# Fitting a nanobody to a Halomonas AbiEi domain

How should a binder cover a helical surface where nonpolar side chains lie among charged groups and flanking loops? Burying the first is generally favorable, but polar atoms that lose their water need new partners. Here that surface belongs to a Halomonas transcriptional regulator containing an AbiEi antitoxin N-terminal domain, and the binder is a 123-residue nanobody. All structures and binding outcomes are computed, not measured.

Target sequence: MQVSIPERAVLEWIAVTPNKLLFSSELVDAFGGLNTLRPRRLQVLLEGCRSVRTKRAFLVLARHAGHAWYGRLEPRRLDLGKGKRQLCQGGKLDREYHVTVPEEFLHAD

Starting nanobody: QVQLQESGGGLVQAGSSLRLACAATGSTFSIIVFGWYRQAPGKQRGMVAIITRSGTTNYADSVKGRFTISRDNAKNTVYLQMNSLKPEDTATYYCHAVLLYSTAKSIYPSIYWGQGTQVTVSS

Structure prediction before any mutation:
């Protein structure tokens, strides 16, 4: 039996999820329940992740969920690529991670 | 430990229909997303259809109008009805499930893939 650790599983889930469902209630509600993810493990996985889309989507969803471990991540150490990316139709550009997301997921000033 | 078992594949002529099924078995789990993905030789695995627990669906453009995904939550089973099959639909079809395991203190996601079932469409 091969079971991914929770930190890897959430990144894989985002990677295989089409943009139309990235901000679905199922994924967003699941993020709300991920209070025990380990930030050092997440940081290592994010640093090794080659998908800019996956990293930016994860960070937006994690920021929205507001878990304590989000504040312990170091996004500045990640390769977040260049340029803007679109994660939904419509929506607005998030100024922190430079992805178009639904308005409720934008960084609060 | 969850296992996904696909069934219903086979060799059919273009224009025919097939119905795939995938049953999830194992320990206590809640399946929040089922999906069907396919892979032809020399190509990457691609999404065909997914269905959420609430019934929201998403389809690859190449199959819209021809394929229908459905699920039976009581049986932990997902189906793919494939109509008007074309040779381009030839591939190994994989069942995909996203599960949430709950403990008293937290929720943990897990992702599972089936072993695959072959669909071959001859002209």
């Amino acid at each position: 039996m091969q079971v991914s650790i929770p930190e890897r599983a959430v990144l894989e889930w985002i990677a295989v999820t089409p943009n139309k469902l990235l901000f679905s209630s199922e994924l967003v509600d699941a993020f709300g329940g991920l209070n025990t993810l380990r930030p050092r493990r997440l940081q290592v996985l994010l640093e090794g992740c080659r998908s800019v889309r996956t990293k930016r989507a994860f960070l937006v969803l994690a920021r929205h969920a507001g878990h304590a471990w989000y504040g312990r991540l170091e996004p500045r150490r990640l390769d977040l690529g260049k340029g803007k990316r679109q994660l939904c139709q419509g929506g607005k550009l998030d100024r922190e991670y430079h992805v178009t997301v639904p308005e409720e997921f934008l960084h609060a000033d | 430990q969850v296992q996904l078992q696909e069934s219903g594949g086979g060799l059919v002529q273009a224009g025919s229909s097939l119905r795939l099924a995938c049953a999830a078995t194992g320990s206590t789990f809640s399946i929040i997303v089922f999906g069907w993905y396919r892979q032809a030789p020399g190509k990457q695995r691609g999404m065909v259809a997914i269905i959420t627990r609430s019934g929201t669906t998403n389809y690859a453009d190449s199959v819209k109008g021809r394929f229908t995904i459905s699920r039976d939550n009581a049986k932990n089973t997902v189906y793919l009805q494939m109509n008007s099959l074309k040779p381009e639909d030839t591939a190994t079809y994989y069942c995909h499930a996203v599960l949430l395991y709950s403990t008293a203190k937290s929720i943990y996601p897990s992702i599972y893939w089936g072993q695959g079932t072959q669909v071959t469409v001859s002209s």

Numbering is sequential along each chain, and residues belong to the binder unless marked as the target's. Each round is compared with the parent sequence, the best design so far, and only improvements are carried forward.

## Round 1: N58F/Y112S

Asn58 in CDR2 rests on target Leu21, and Tyr112 in CDR3 grazes target Val3. With N58F/Y112S introduced, predicted affinity holds steady. Phe58 lies against target Pro18 and Lys20, while Ser112 has no lasting contact, apparently an even trade.

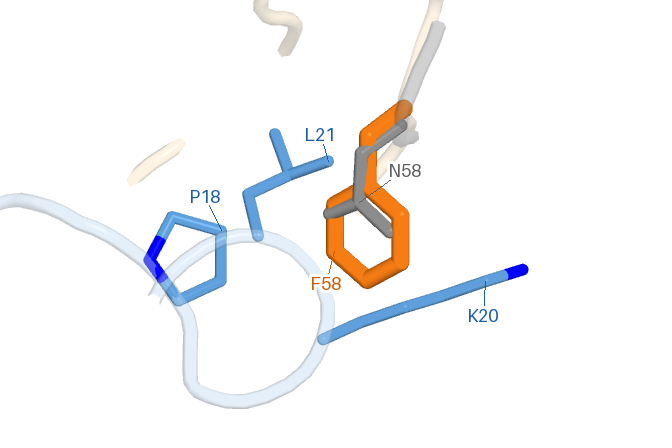
N58F beside target Pro18, Lys20 and Leu21, with the old side chain gray, the new one orange and target residues blue. These views use one predicted model apiece and draw its polar contacts as dashes; a bond that most other predictions lack is treated as absent in the text.

## Round 2: Y112V

Tyr112, skimming target Val3, now changes alone. The Y112V binder is predicted to bind more strongly and becomes the parent sequence. Val112 only brushes target Gln2 and Val3, but Leu100 gains contact with target Trp13, and Pro109 with target Pro6. The benefit may come from CDR3 resettling.

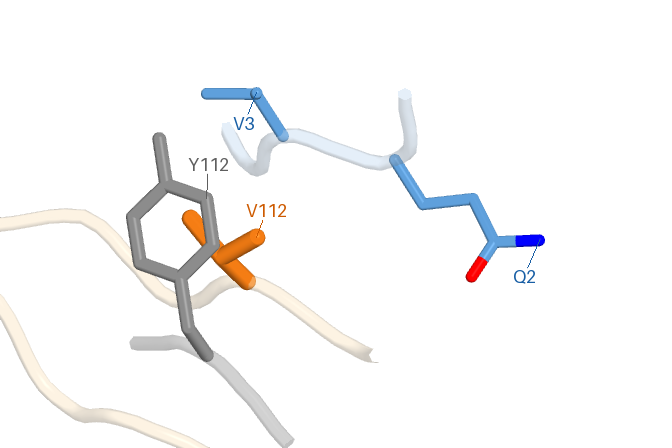
Y112V with target Gln2 and Val3.

## Round 3: V33T

Val33 in CDR1 lightly touches target Trp13. What V33T does to predicted binding is reduce it. Thr33 finds no steady partner, and Leu100 leaves target Trp13. Threonine matches valine in size, so its hydroxyl may be poorly accommodated here.

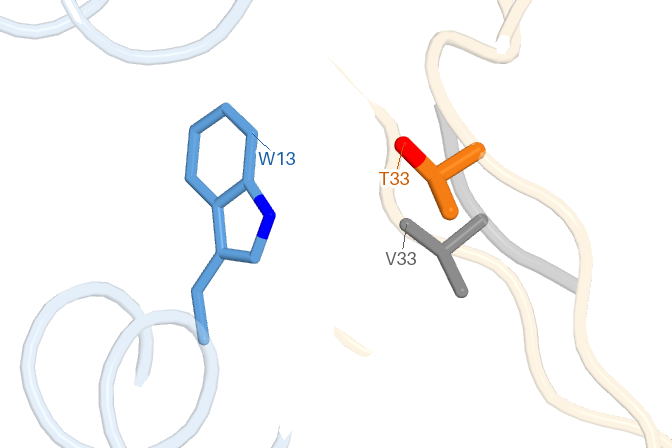
V33T with target Trp13.

## Round 4: I107A/I111S

In CDR3, Ile107 covers target Ala30, Gly33 and Leu34, and Ile111 lies on target Ala9 and Glu12. When introduced, I107A/I111S improves modelled binding, and both changes are kept.

Ala107 retains the backbone hydrogen bond to target Gly33. Ser111 pairs its backbone with that of target Ser4 and hydrogen-bonds to target Ser4 and Glu12. Satisfying these polar groups plausibly helps, though neither change is tested alone.

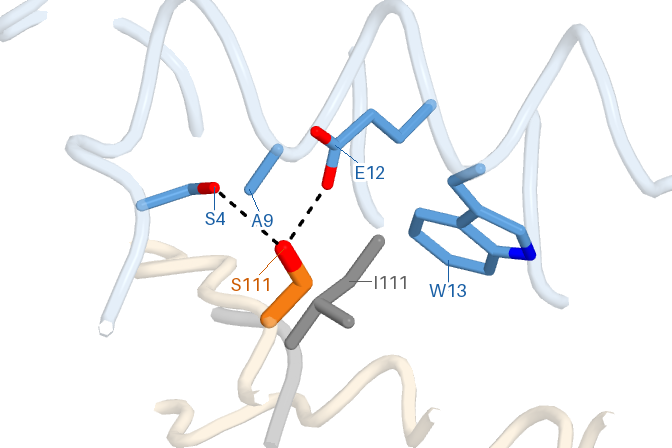
I111S with target Ser4, Ala9, Glu12 and Trp13.

## Round 5: L100Y

Leu100 in CDR3 sits against target Trp13 and Ala30. The predicted call for L100Y is greatly reduced binding. Tyr100 holds neither contact, and Ser111 loses a hydrogen bond to target Ser4. The long, rigid ring probably cannot fit where leucine does.

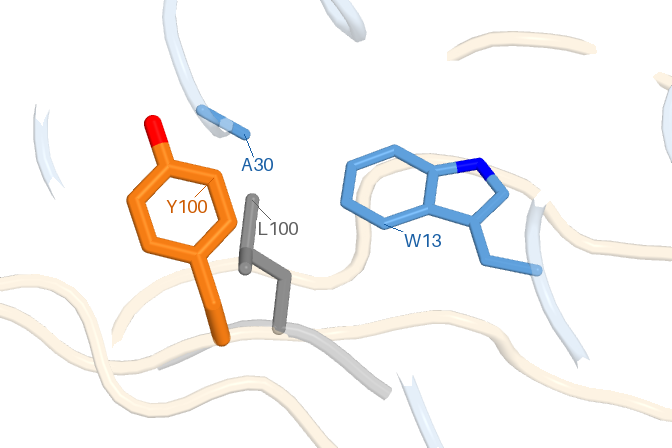
L100Y with target Trp13 and Ala30.

## Round 6: H96Y/V98K

Early in CDR3, His96 grazes target Glu12 and Val98 rests on target Trp13. All told, H96Y/V98K is predicted to bind far more weakly. Tyr96 meets target Val16, and Lys98 contacts target Trp13 and hydrogen-bonds to target Thr17. However, the nanobody shifts, and Arg53 loses its salt bridge to target Glu26. Added bulk or a partly buried charge could be responsible.

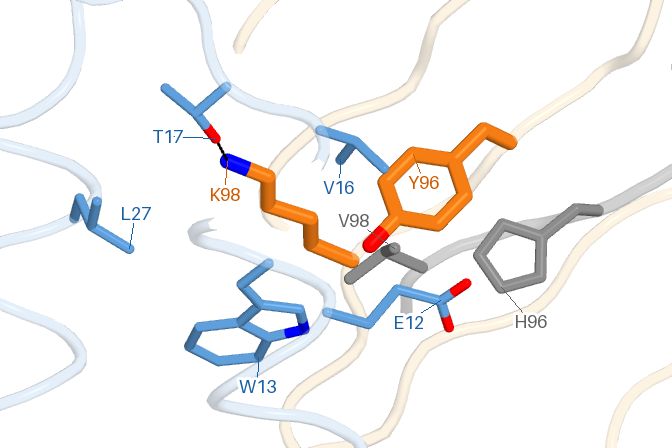
H96Y/V98K with target Glu12, Trp13, Val16 and Thr17.

## Round 7: R53P/V98I/L100Y/S110A

Arg53 in CDR2 pairs with target Glu26, Val98 and Leu100 share target Trp13, and Ser110 skims target Val3, Ser4 and Ala9. With R53P/V98I/L100Y/S110A introduced, computed affinity falls sharply. Pro53 forfeits the salt bridge, and Tyr100 lies on target Ala30 and Leu34, off the tryptophan. Ile98 and Ala110 make much the same contacts as before. Given round 5, L100Y may account for the loss.

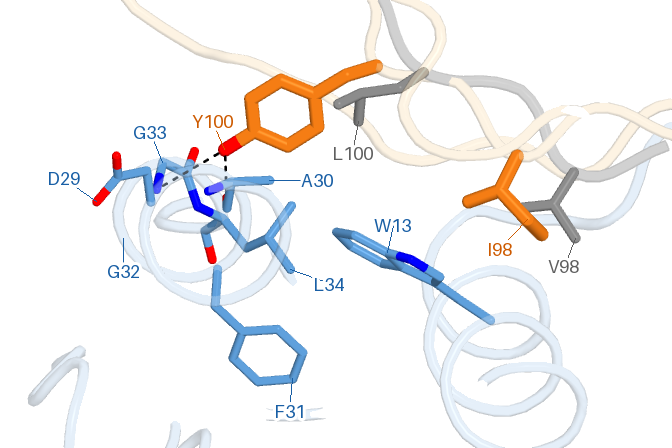
V98I/L100Y with target Trp13, Ala30, Leu34 and neighbors.

## Round 8: V98I/S106R/P109K/S110K

Val98 contacts target Trp13, Ser106 hydrogen-bonds to target Asn35, Pro109 nestles against target Pro6 and Leu34, and Ser110 brushes target Ser4. The V98I/S106R/P109K/S110K binder is expected to bind far more weakly than the parent sequence. No reliable bound arrangement emerges, so new contacts are unknown. Removing the proline and crowding positive charges into CDR3 are both possible causes.

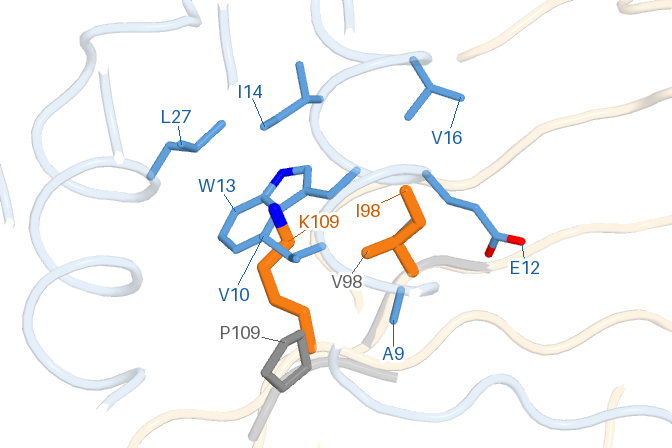
V98I/P109K laid onto the earlier design's pose, with target Ala9, Val10, Glu12 and Trp13.

## Round 9: S110T

Ser110 makes glancing contact with target Val3, Ser4 and Ala9. What S110T does to predicted binding is essentially nothing. Thr110 hydrogen-bonds to the backbone of target Ser4, which may merely replace a bond to water.

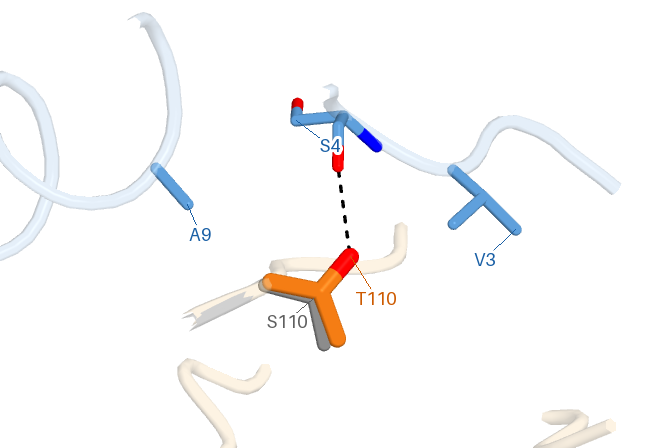
S110T with target Val3, Ser4 and Ala9.

## Round 10: T52I/V98I/K105Q/S106Y

Thr52 in CDR2 touches target Leu21, and Val98 target Trp13. Lys105 grazes target Gly33 and Asn35, and Ser106 hydrogen-bonds to the latter. When introduced, T52I/V98I/K105Q/S106Y has no clear effect on modelled binding.

Ile52 extends to target Glu26, Ile98 keeps its contact, Gln105 stays peripheral, and Tyr106 trades the hydrogen bond for packing against target Thr36. Gains and losses may cancel. V98I is tolerated here, making it an unlikely sole cause of the earlier drops.

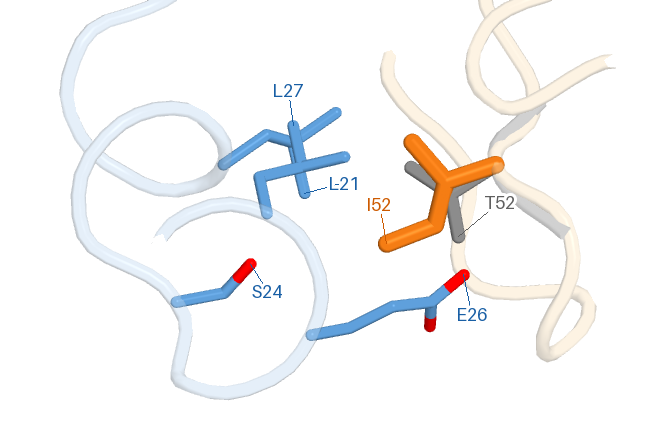
T52I with target Leu21, Ser24, Glu26 and Leu27, the old binder laid onto the new pose.

## Round 11: I32F

Ile32 in CDR1 lies against target Trp13 and Glu26. The prediction for I32F is a large loss of binding. Phe32 keeps both partners, but Leu100 comes off target Trp13 and Ser111 loses a hydrogen bond to target Ser4. The larger ring may disturb how CDR3 seats.

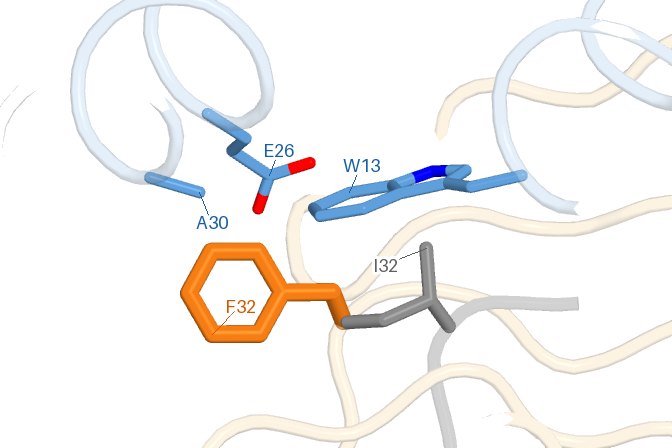
I32F with target Trp13, Glu26 and Ala30.

## Round 12: T52L

Thr52 rests on target Leu21. All told, T52L is predicted to bind more strongly, and it joins the parent sequence. Leu52 spans target Leu21, Glu26 and Leu27, while Ile32 and Val33 also reach target Leu27. Fuller burial of this nonpolar patch seems to outweigh losing the salt bridge from Arg53 to target Glu26.

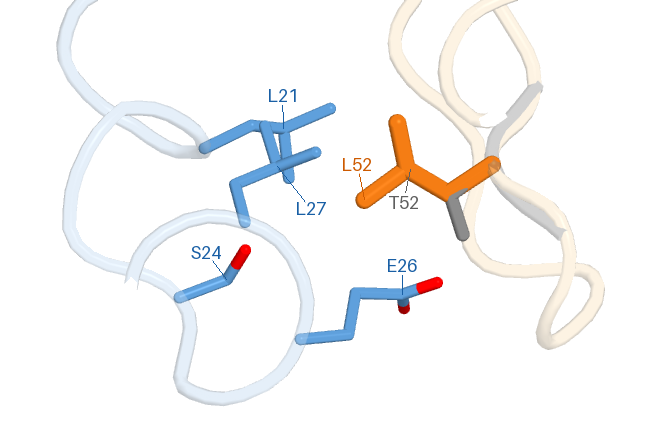
T52L with target Leu21, Ser24, Glu26 and Leu27, the old binder laid onto the new pose.

## Round 13: P109R

Pro109 is tucked among target Pro6, Ala9, Val10 and Leu34. With P109R introduced, predicted affinity drops steeply. The model cannot place the binder with confidence. A long, charged side chain probably suits this nonpolar hollow poorly, and the loop also loses proline's rigidity.

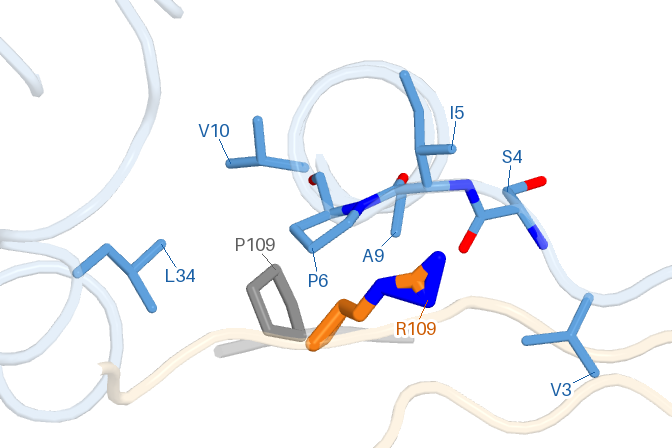
P109R laid onto the earlier design's pose, with target Pro6, Ala9, Val10 and Leu34.

## Round 14: L52N

Leu52 covers target Leu21, Glu26 and Leu27. The L52N binder is computed to bind more weakly than the parent sequence. Asn52 only grazes target Leu21, although the Arg53 salt bridge returns. Asparagine resembles leucine in shape, suggesting that nonpolar character matters here.

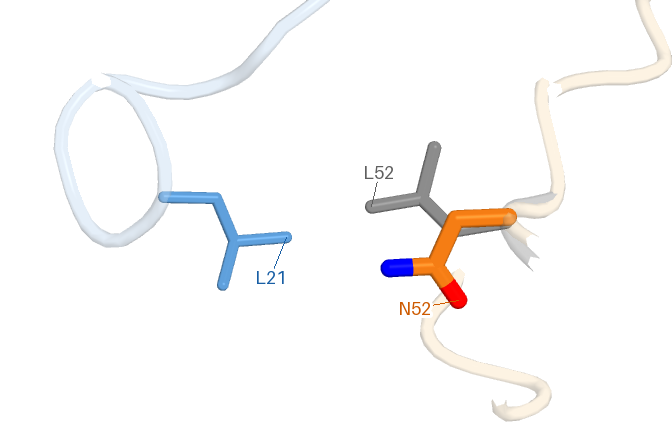
L52N with target Leu21, the old binder laid onto the new pose.

## Round 15: S30I/V33L/N58D/S110G

Ser30 in CDR1 has no stable contact, and Val33 meets target Leu27. Asn58 lies on target Pro18 and Leu21, while Ser110 skims target Val3, Ser4 and Ala9. What S30I/V33L/N58D/S110G does to predicted binding is improve it, and all four changes carry forward.

Asp58 keeps its packing and adds a salt bridge to target Lys20. Ile30 remains unengaged, Leu33 brushes target Val16 and Thr17, and Gly110 stays marginal. The charge pair is a plausible explanation, but it is not isolated.

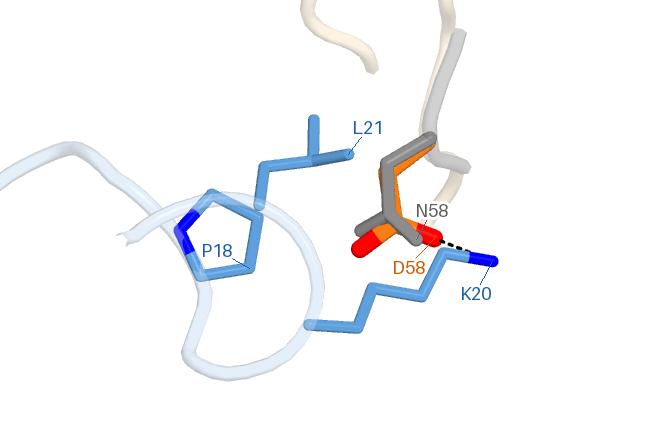
N58D with target Pro18, Lys20 and Leu21.

## Round 16: G110S

Gly110 lightly touches target Val3, Ser4 and Ala9. When introduced, G110S leaves predicted binding about the same. Serine makes the same faint contacts, so glycine probably contributes little to the preceding gain.

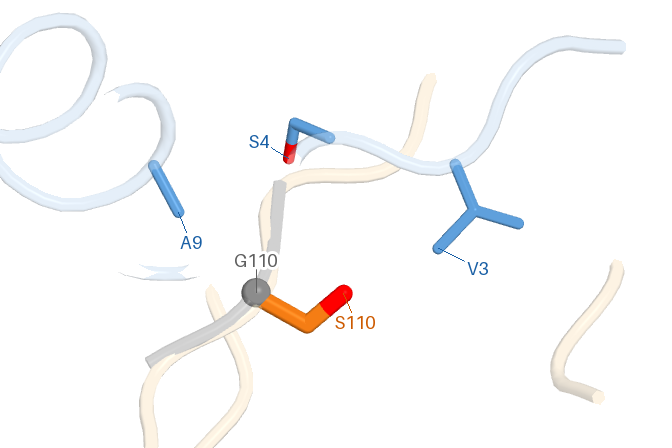
G110S with target Val3, Ser4 and Ala9.

## Round 17: Y108W

Tyr108 in CDR3 leans on target Pro6. The predicted call for Y108W is no real change in binding. Trp108 leans on the same residue, while Ser106 loses its hydrogen bond to target Asn35. Either aromatic ring appears adequate against the proline.

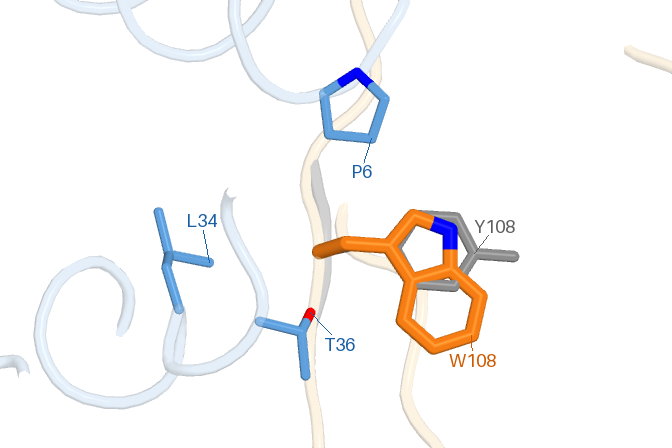
Y108W with target Pro6, Leu34 and Thr36.

## Round 18: I32L/L52N/V98E/S106Y

Ile32 and Val98 contact target Trp13, Leu52 spans target Leu21, Glu26 and Leu27, and Ser106 hydrogen-bonds to target Asn35. All told, I32L/L52N/V98E/S106Y is expected to bind much more weakly.

Leu32 and Glu98 still meet the tryptophan, but Glu98 brings negative charge near target Glu12. Asn52 hydrogen-bonds to target Glu26 while leaving target Leu27, Tyr106 rests on target Thr36, and Asp58 loses its salt bridge. Charge repulsion may compound the cost already seen for L52N.

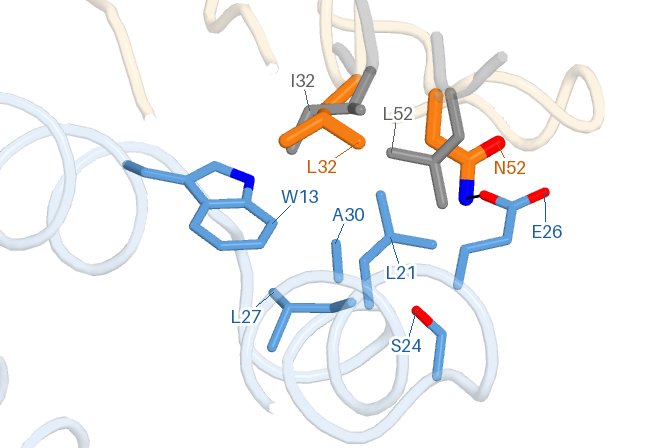
I32L/L52N with target Trp13, Leu21, Glu26, Leu27 and Ala30.

## Round 19: D58N/P109A/S111T/V112Y

Asp58 pairs with target Lys20, and Pro109 sits among target Pro6, Ala9, Val10, Trp13 and Leu34. Ser111 hydrogen-bonds to target Ser4 and Glu12, and Val112 touches target Met1. With D58N/P109A/S111T/V112Y introduced, modelled affinity falls a long way.

Asn58 lacks the salt bridge, Ala109 retains only target Leu34, Thr111 loses the bonds to target Ser4, and Tyr112 moves to target Val3. Several anchors seem to loosen together, and their shares cannot be separated.

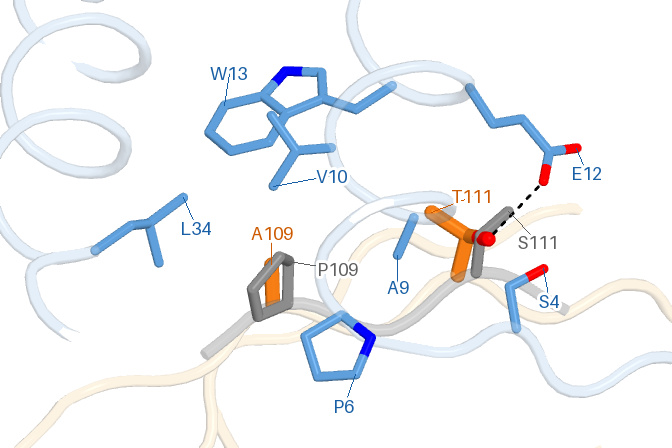
P109A/S111T with target Ser4, Pro6, Ala9, Glu12 and Leu34.

## What this target wants

The best design is the parent sequence from round 15, carrying S30I/V33L/T52L/N58D/I107A/S110G/I111S/Y112V. It is predicted to bind far better than the start, with a confidently modelled interface.

Final nanobody: QVQLQESGGGLVQAGSSLRLACAATGSTFIIILFGWYRQAPGKQRGMVAIILRSGTTDYADSVKGRFTISRDNAKNTVYLQMNSLKPEDTATYYCHAVLLYSTAKSAYPGSVWGQGTQVTVSS

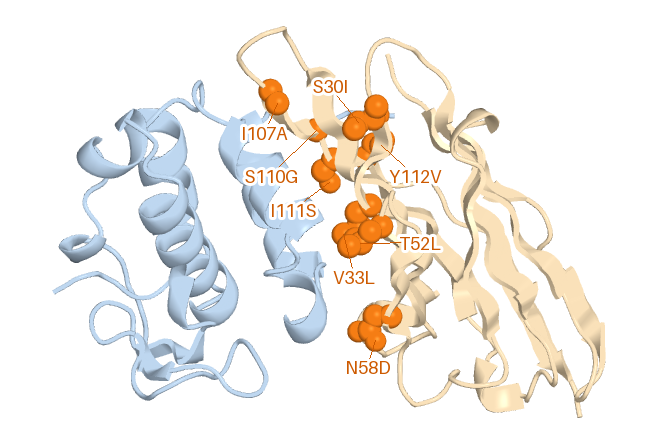
The final complex, with the target pale blue, the binder pale orange and side chains that differ from the start as orange spheres.

The predictions favor a nonpolar core of modest side chains: Pro109 in the hollow between target Pro6 and Leu34, Ile32 and Val98 against target Trp13, leucine retained at 100, and Leu52 across target Leu21 and Leu27.

Around that core they favor matched polar partners, with Ser111 bonding to target Ser4 and Glu12 and Asp58 facing target Lys20, though the evidence for both comes from combined changes. Valine is preferred to tyrosine at binder position 112, while 108 accepts tyrosine or tryptophan and 110 tolerates several small residues.

They argue against aromatic bulk at binder positions 32 and 100, polar replacements at 33 and 52, and a long, positively charged side chain at 109. Less certainly, they also disfavor charge of either sign at 98.